Scientist: The target is a T9SS C-terminal target domain-containing protein from Ignavibacteriales, possibly just one domain of it: MFIDDIELSMDVSSDVRDDVNINSFELKQNYPNPFNPSTVISYSIPQNAFVTLKVYNILGNEVSTLVNEQKAAGNYSVTFNASQLSTGIYFYTLQSGNYSETKKLILMK

The starting design is a 66-residue minibinder: SIDEIMELMDIVAEGIFEYNKMKKANPKNAKKYEKLIKLLAEAYEELQRMLEEEMAEEEEEEEEEQ

This is the structural model for those sequences.
Amino acid sequence: MFIDDIELSMDVSSDVRDDVNINSFELKQNYPNPFNPSTVISYSIPQNAFVTLKVYNILGNEVSTLVNEQKAAGNYSVTFNASQLSTGIYFYTLQSGNYSETKKLILMK
Amino acid sequence: SIDEIMELMDIVAEGIFEYNKMKKANPKNAKKYEKLIKLLAEAYEELQRMLEEEMAEEEEEEEEEQ
């Protein structure tokens, strides 16, 4: 009768989920895009780090903060609800330490 | 058309984004970049109004046909 076959057994490279890219920070394009009024922003964190994900209008003014906390390594998703914003183009930036990446999203109400 | 207005808005928004980067990198020229950004922002706002009007007109036409 096997009691301890879960997680403790062996050094295998497949213990890491192969469909998860945790070797680097990554900011993915939101989906759907264009969107109305909600979209999903996905990103990857390669190691425990303090992370912000913020949305800005075209003038650079922050219109939303979606993430502002310490995050463990992994793949994440967050929903951005833009029901209170006007149709147009916005920028979203994932930032942690020296890493910073910005992409565009298109709200079509 | 809606597609044409959106394409112009995209071009203008990218321009504003790039000029803001140049402004931060070149503080001596900040007032020049601020003037350019303001003009582009005004154009963007006009395009945005045009887009909203075009989208509203398409919705009214679809309702009247039914």
């Amino acid at each position: 009768m096997f009691i301890d076959d879960i997680e403790l057994s062996m050094d295998v490279s497949s213990d890491v989920r192969d469909d998860v890219n945790i070797n680097s920070f990554e900011l993915k394009q939101n989906y759907p895009n264009p969107f109305n009024p909600s979209t999903v922003i996905s990103y990857s964190i390669p190691q425990n780090a303090f992370v912000t994900l913020k949305v800005y209008n075209i003038l650079g003014n922050e219109v939303s903060t979606l993430v502002n906390e310490q995050k463990a390594a992994g793949n994440y998703s967050v929903t951005f609800n833009a029901s209170q914003l006007s149709t147009g183009i916005y920028f979203y930036t994932l930032q942690s330490g020296n890493y910073s990446e910005t992409k565009k999203l298109i709200l079509m109400k | 058309s809606i597609d044409e207005i959106m394409e112009l808005m995209d071009i203008v928004a990218e321009g504003i984004f790039e000029y803001n980067k140049m402004k931060k990198a070149n503080p001596k020229n900040a007032k020049k970049y601020e003037k350019l950004i303001k003009l582009l922002a005004e154009a963007y706002e006009e395009l945005q109004r045009m887009l909203e009007e075009e989208m509203a007109e398409e919705e009214e036409e679809e309702e009247e046909e039914q």

How does it sit?

Colleague: All structures and outcomes here come from prediction, not measurement, and real binding may differ. Two helices lie against the target's strands and loops. On the binder's first helix, Met6, Ala13 and Ile16 meet target Met108, Ile89 and Ile58, respectively. Phe17 rests on target Phe91 and Thr102, while Asp10 and Glu14 form salt bridges with target Lys104. On the second helix, Tyr44 lies against target Ile58, Tyr44 and Gln48 hydrogen-bond to the backbone of target Ile89 and Thr87, respectively, and Met55 touches target Met108.

Scientist: Each step mutates the reference, the best binder so far. What about E52Y with M55R? Glu52 grazes target Ser86, and Met55 rests on target Met108.

Colleague: Predicted binding is essentially unchanged, so the starting design remains the reference. Tyr52 finds no lasting partner. Arg55 keeps the Met108 contact and hydrogen-bonds to the backbone of target Lys109. Elsewhere, Ile16 gains target Leu59 and Glu14 loses its packing against target Lys104, so gains and losses may cancel.

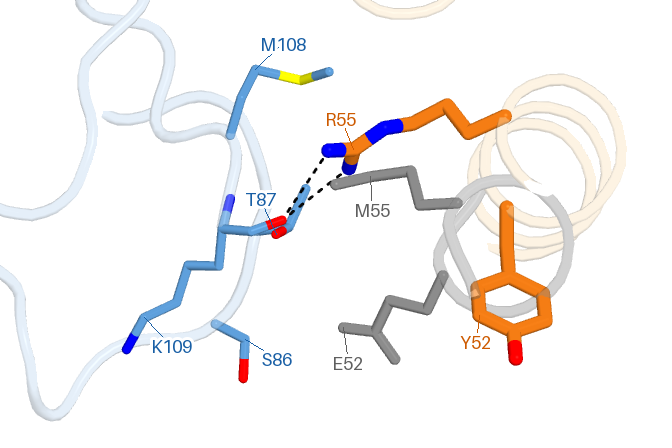
M55R and E52Y near target Ser86, Met108 and Lys109, with old side chains gray, new ones orange and target residues blue. These views use one predicted model apiece and draw its polar contacts as dashes; a bond that most other predictions lack is treated as absent in the text.

Scientist: And I16K with Q48N? Ile16 touches target Ile58, and Gln48 bonds to the backbone of target Thr87.

Colleague: The pair is computed to be strongly unfavorable, and no reliable pose emerges. A charge beside hydrophobic Ile58 may be costly, and asparagine may be too short for the hydrogen bond.

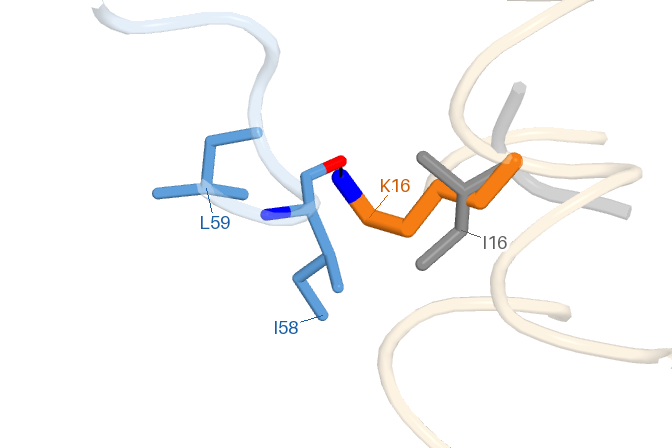
I16K beside target Ile58 and Leu59.

Scientist: What about D10T with M55R? Asp10 pairs with target Lys104, and Met55 again starts on target Met108.

Colleague: This is predicted to boost binding greatly, and it becomes the reference. Thr10 packs against Lys104 without the salt bridge, and Arg55 again holds Met108 and the Lys109 backbone. Glu14 gains target Phe91, Ile16 gains target Leu59, and Asn20 bonds to that leucine's backbone. Since M55R made no net difference alongside E52Y, D10T may matter, perhaps by letting the helix settle, but neither is tested alone.

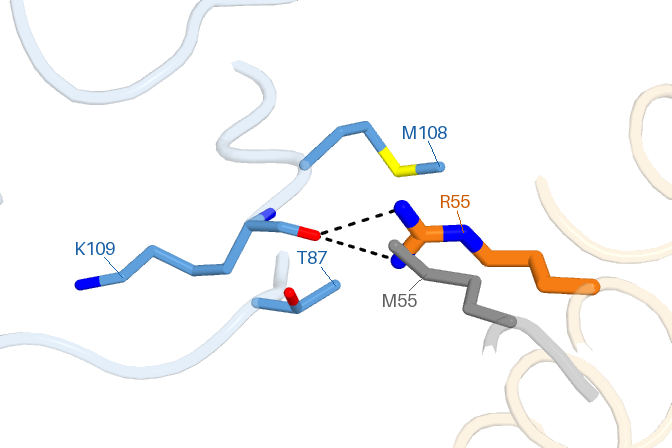
M55R near target Thr87, Met108 and Lys109.

Scientist: Then come M6L and V12A. Met6 lies on target Met108, while Val12 has no consistent contact.

Colleague: The variant is predicted to bind more tightly, so both mutations carry forward. Leu6 still meets Met108, and Ala12 stays clear of the target. The contacts don't explain the gain, though alanine generally suits a helix better than valine.

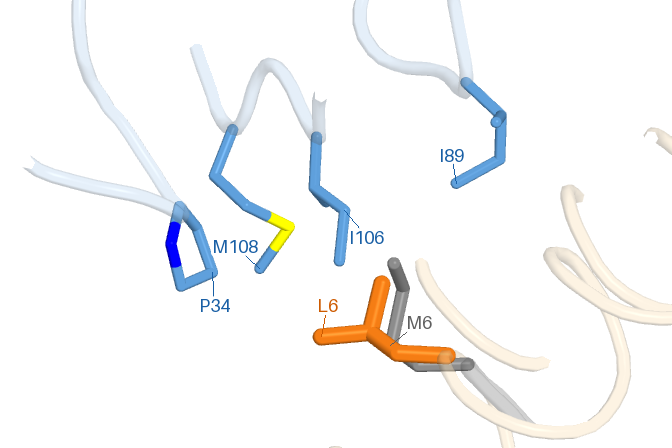
M6L among target Pro34, Ile89, Ile106 and Met108.

Scientist: How about A13W and L51P? In this reference, Ala13 nestles among target Ile58, Ile89 and Phe91, and Leu51 touches target Met108.

Colleague: Predicted binding diminishes sharply, and the binder can't be placed with confidence. Tryptophan probably overfills the space around alanine, while proline tends to break helices. Either could suffice.

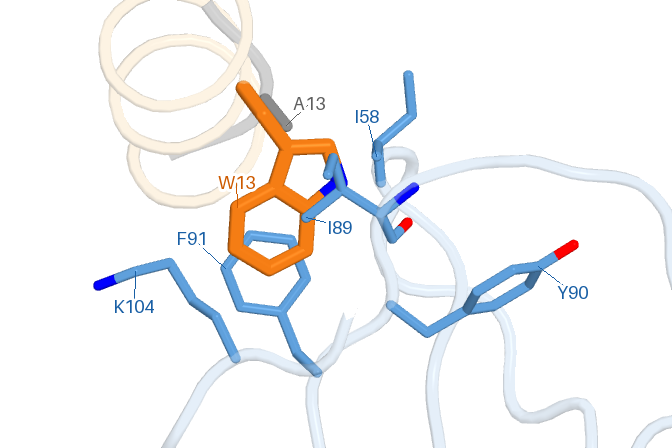
A13W laid onto the earlier design's pose, near target Ile58, Ile89 and Phe91.

Scientist: What happens with I16F and R55A? Ile16 contacts target Ile58, while Arg55 holds target Met108 and the Lys109 backbone.

Colleague: That design is predicted to bind much more weakly. Phe16 still meets Ile58, but Ala55 has no stable contact. Although Asn20 gains a bond to the Ile58 backbone, Ala13 loses target Ile58 and Phe91, and Phe17 loses target Tyr56. The ring may nudge the first helix away while the second loses an anchor.

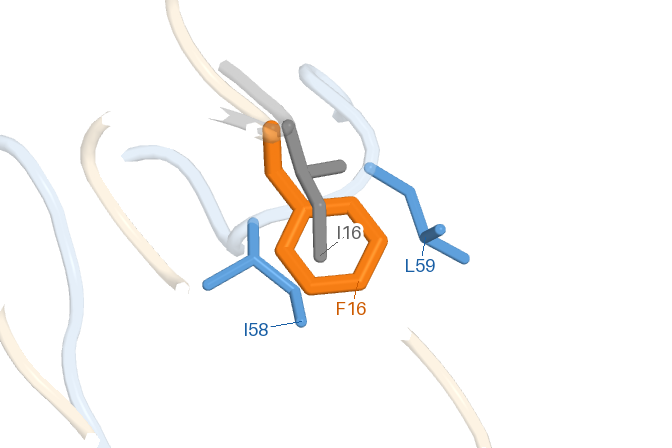
I16F beside target Ile58 and Leu59.

Scientist: And L6F with A13G? Leu6 touches target Met108, and Ala13 sits among target Ile58, Ile89 and Phe91.

Colleague: Together they are computed to be highly unfavorable. Phe6 spreads across target Thr87, Ile106 and Met108, but Arg55 loses Met108, and Gly13 only brushes Ile58 and Phe91. Glycine probably leaves a gap and loosens the helix, and the ring may crowd the arginine.

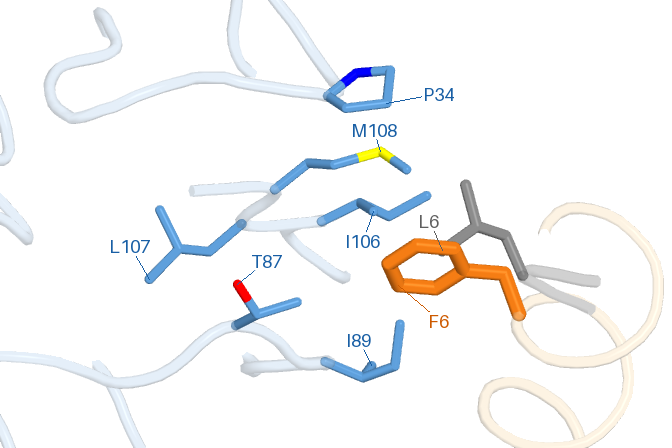
L6F near target Thr87, Ile106 and Met108.

Scientist: What of K24R and A41K? Neither Lys24 nor Ala41 has a lasting contact with the target.

Colleague: They are predicted to boost binding, giving a new reference. Lys41 lies against target Leu59, and Arg24 skims target Leu59 and Gly60. Their long side chains plausibly extend the interface over this loop, with lysine's hydrocarbon stem covering the leucine, though the credit can't be divided.

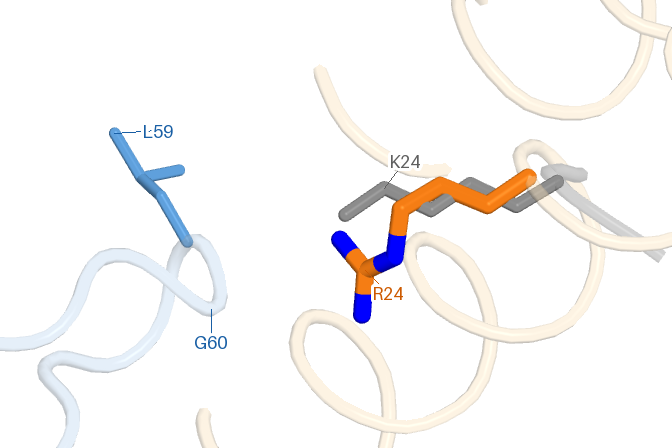
K24R near target Leu59 and Gly60.

Scientist: Next are I16T and Y44R. Ile16 meets target Ile58. Tyr44 covers target Ile58 and Ile89 and bonds to the latter's backbone.

Colleague: The change is computed to be very unfavorable. Both new residues touch Ile58, and Asn20 bonds to its backbone, but Arg44 makes neither of tyrosine's interactions with Ile89. Ala13 also loses target Phe91, Lys41 loses target Leu59, and Gln48 loses its hydrogen bond. More polar side chains likely suit this hydrophobic patch poorly.

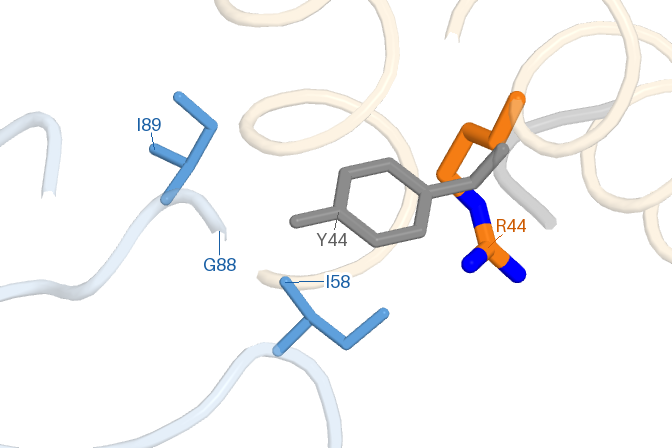
Y44R near target Ile58, Gly88 and Ile89.

Scientist: Suppose it is Y44N with R55L, replacing the tyrosine on target Ile58 and Ile89 and the arginine on target Met108 and Lys109.

Colleague: Much weaker binding is predicted, with no trustworthy pose. Asparagine probably lacks tyrosine's reach, and leucine's side chain can't donate a hydrogen bond, so both sites may suffer.

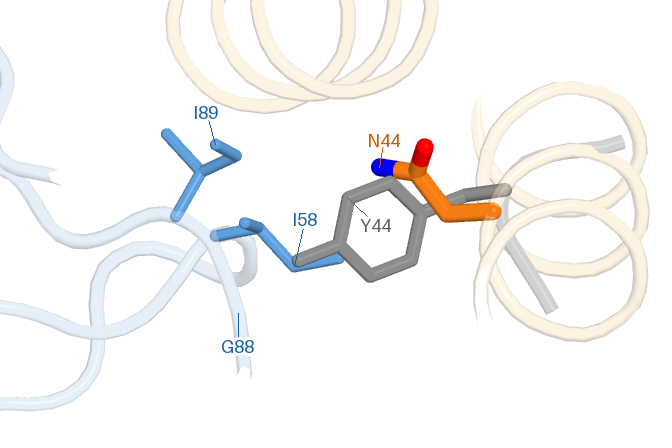
Y44N laid onto the earlier design's pose, near target Ile58, Gly88 and Ile89.

Scientist: And Y44W with Q48N? Tyr44 and Gln48 bond to the backbone of target Ile89 and Thr87, respectively.

Colleague: These are predicted to diminish binding severely. Trp44 rests on target Gly88 instead of the isoleucines, Asn48 reaches nothing consistently, and both hydrogen bonds vanish. An aromatic ring alone seems insufficient, as the site may also need tyrosine's shape and hydroxyl, and glutamine's length.

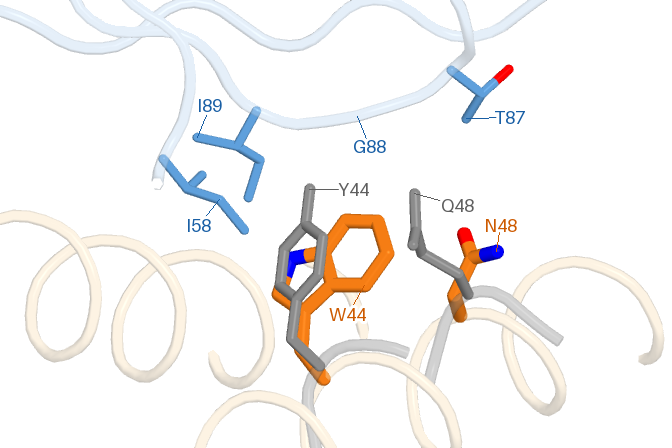
Y44W and Q48N near target Ile58, Thr87, Gly88 and Ile89.

Scientist: How do L51I and R55Q fare? Both old residues touch target Met108, and Arg55 also bonds to target Lys109.

Colleague: The variant is predicted to bind more weakly. Gln55 preserves the backbone bond, but Ile51 merely grazes target Thr87, and neither packs against Met108. Phe17 also loses target Tyr56. The hydrogen bond apparently can't make up for the lost packing.

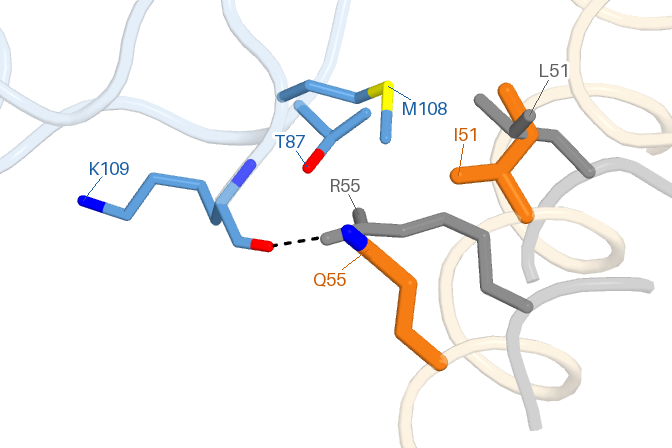
R55Q and L51I near target Thr87, Met108 and Lys109.

Scientist: What about F17I and R55D? Phe17 now spans target Tyr56, Gly60 and Phe91, and Arg55 holds target Met108 and Lys109.

Colleague: They are computed to be deeply unfavorable, leaving the pose uncertain. Isoleucine lacks a flat ring for the aromatic patch, and aspartate is short and reverses the charge. Both are plausible causes.

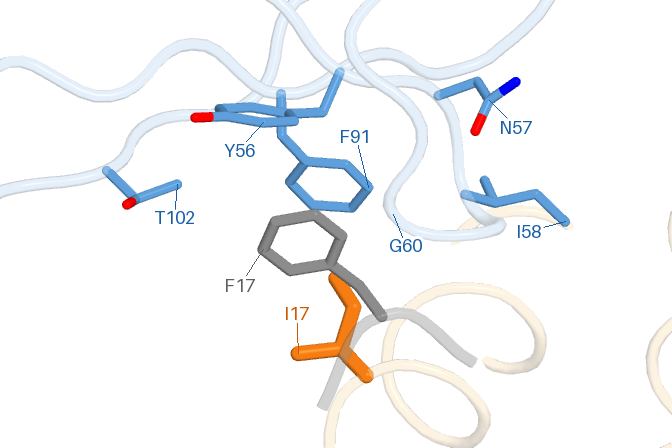
F17I near target Tyr56, Gly60 and Phe91.

Scientist: And M9G with T10E? Met9 lightly touches target Gly88 and Ile89, and Thr10 lies against target Lys104.

Colleague: A large drop in binding is predicted. Gly9 just brushes Ile89. Glu10 packs against target Ile89, Lys104 and Ile106 without a salt bridge, and Gln48 loses its bond to target Thr87. Glycine may destabilize the helix, or an acid may fit poorly here, consistent with the earlier gain when Asp10 was replaced.

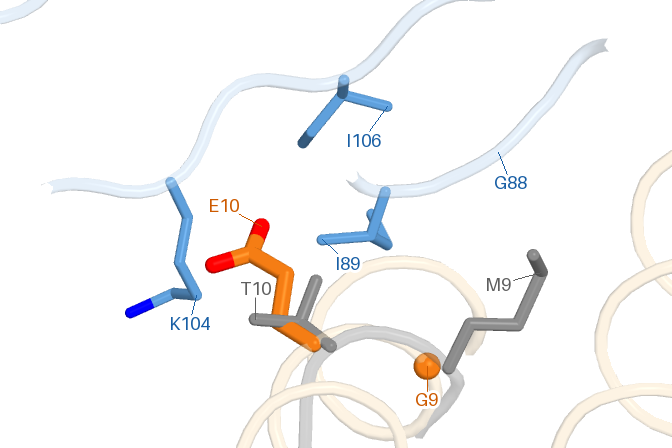
T10E and M9G near target Gly88, Ile89, Lys104 and Ile106.

Scientist: What do E14T and F17M do? Glu14 touches target Phe91 and forms a salt bridge with target Lys104, while Phe17 covers target Tyr56, Gly60 and Phe91.

Colleague: They are predicted to diminish binding. Thr14 hardly reaches its partners, Met17 retains only Phe91, and Asn20 stops packing against target Leu59. Losing both the charge pair and the ring's breadth likely explains it.

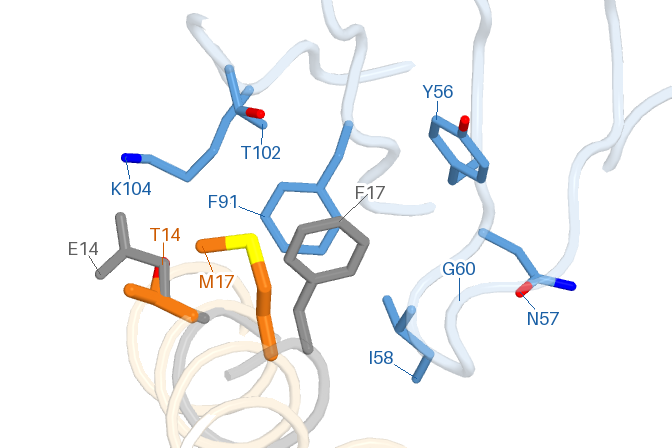
F17M and E14T near target Tyr56, Gly60, Phe91 and Lys104.

Scientist: And E14D with R55I? Glu14 holds target Phe91 and Lys104, and Arg55 holds target Met108 and Lys109.

Colleague: That pair is computed to be unfavorable. Asp14 keeps the salt bridge but misses Phe91, and Ile55 keeps Met108 but not the backbone bond. Phe17 loses target Tyr56, and Leu51 loses Met108. The longer originals seem useful because each combines packing with a polar interaction.

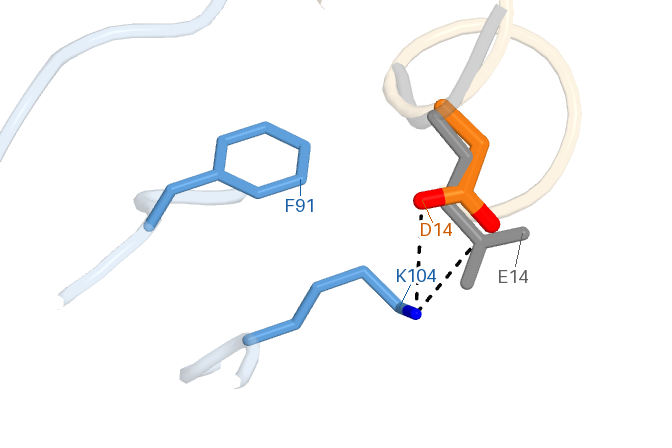
E14D beside target Phe91 and Lys104.

Scientist: Which design is best overall?

Colleague: The one carrying M6L, D10T, V12A, K24R, A41K and M55R. It has a confidently modelled interface and is predicted to bind far more tightly than the start. Its sequence is: SIDEILELMTIAAEGIFEYNKMKRANPKNAKKYEKLIKLLKEAYEELQRMLEEERAEEEEEEEEEQ

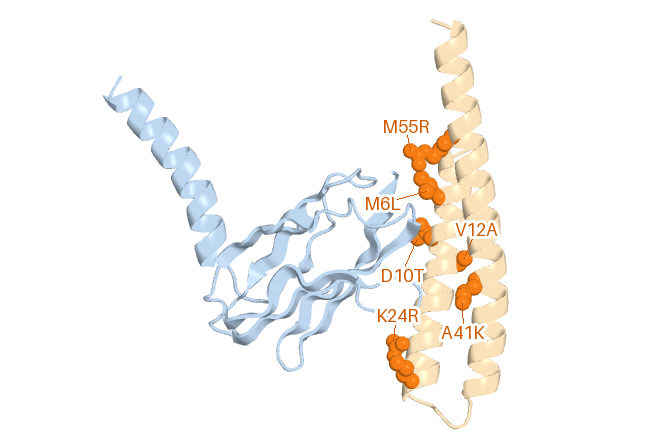
The whole final complex, with the target pale blue, the binder pale orange and side chains that differ from the start as orange spheres.

Scientist: So what does this target want from a binder?

Colleague: Mutations come in pairs, so individual preferences are inferred. The predictions favor covering target Ile58, Ile89 and Phe91 with a small Ala13, an aliphatic Ile16 and aromatic Phe17 and Tyr44. Tyr44 and Gln48 supply hydrogen bonds to the target's backbone. Target Lys104 suits a neutral Thr10 beside a long, acidic Glu14. Around target Met108, they favor Leu6, Leu51 and an Arg55 that also reaches the Lys109 backbone, while Asn20 and Lys41 cover target Leu59.

They disfavor glycine or proline within the helices, bulkier rings at binder positions 6, 13, 16 and 44, charges against target Ile58, and shorter side chains at binder positions 14, 44, 48 and 55.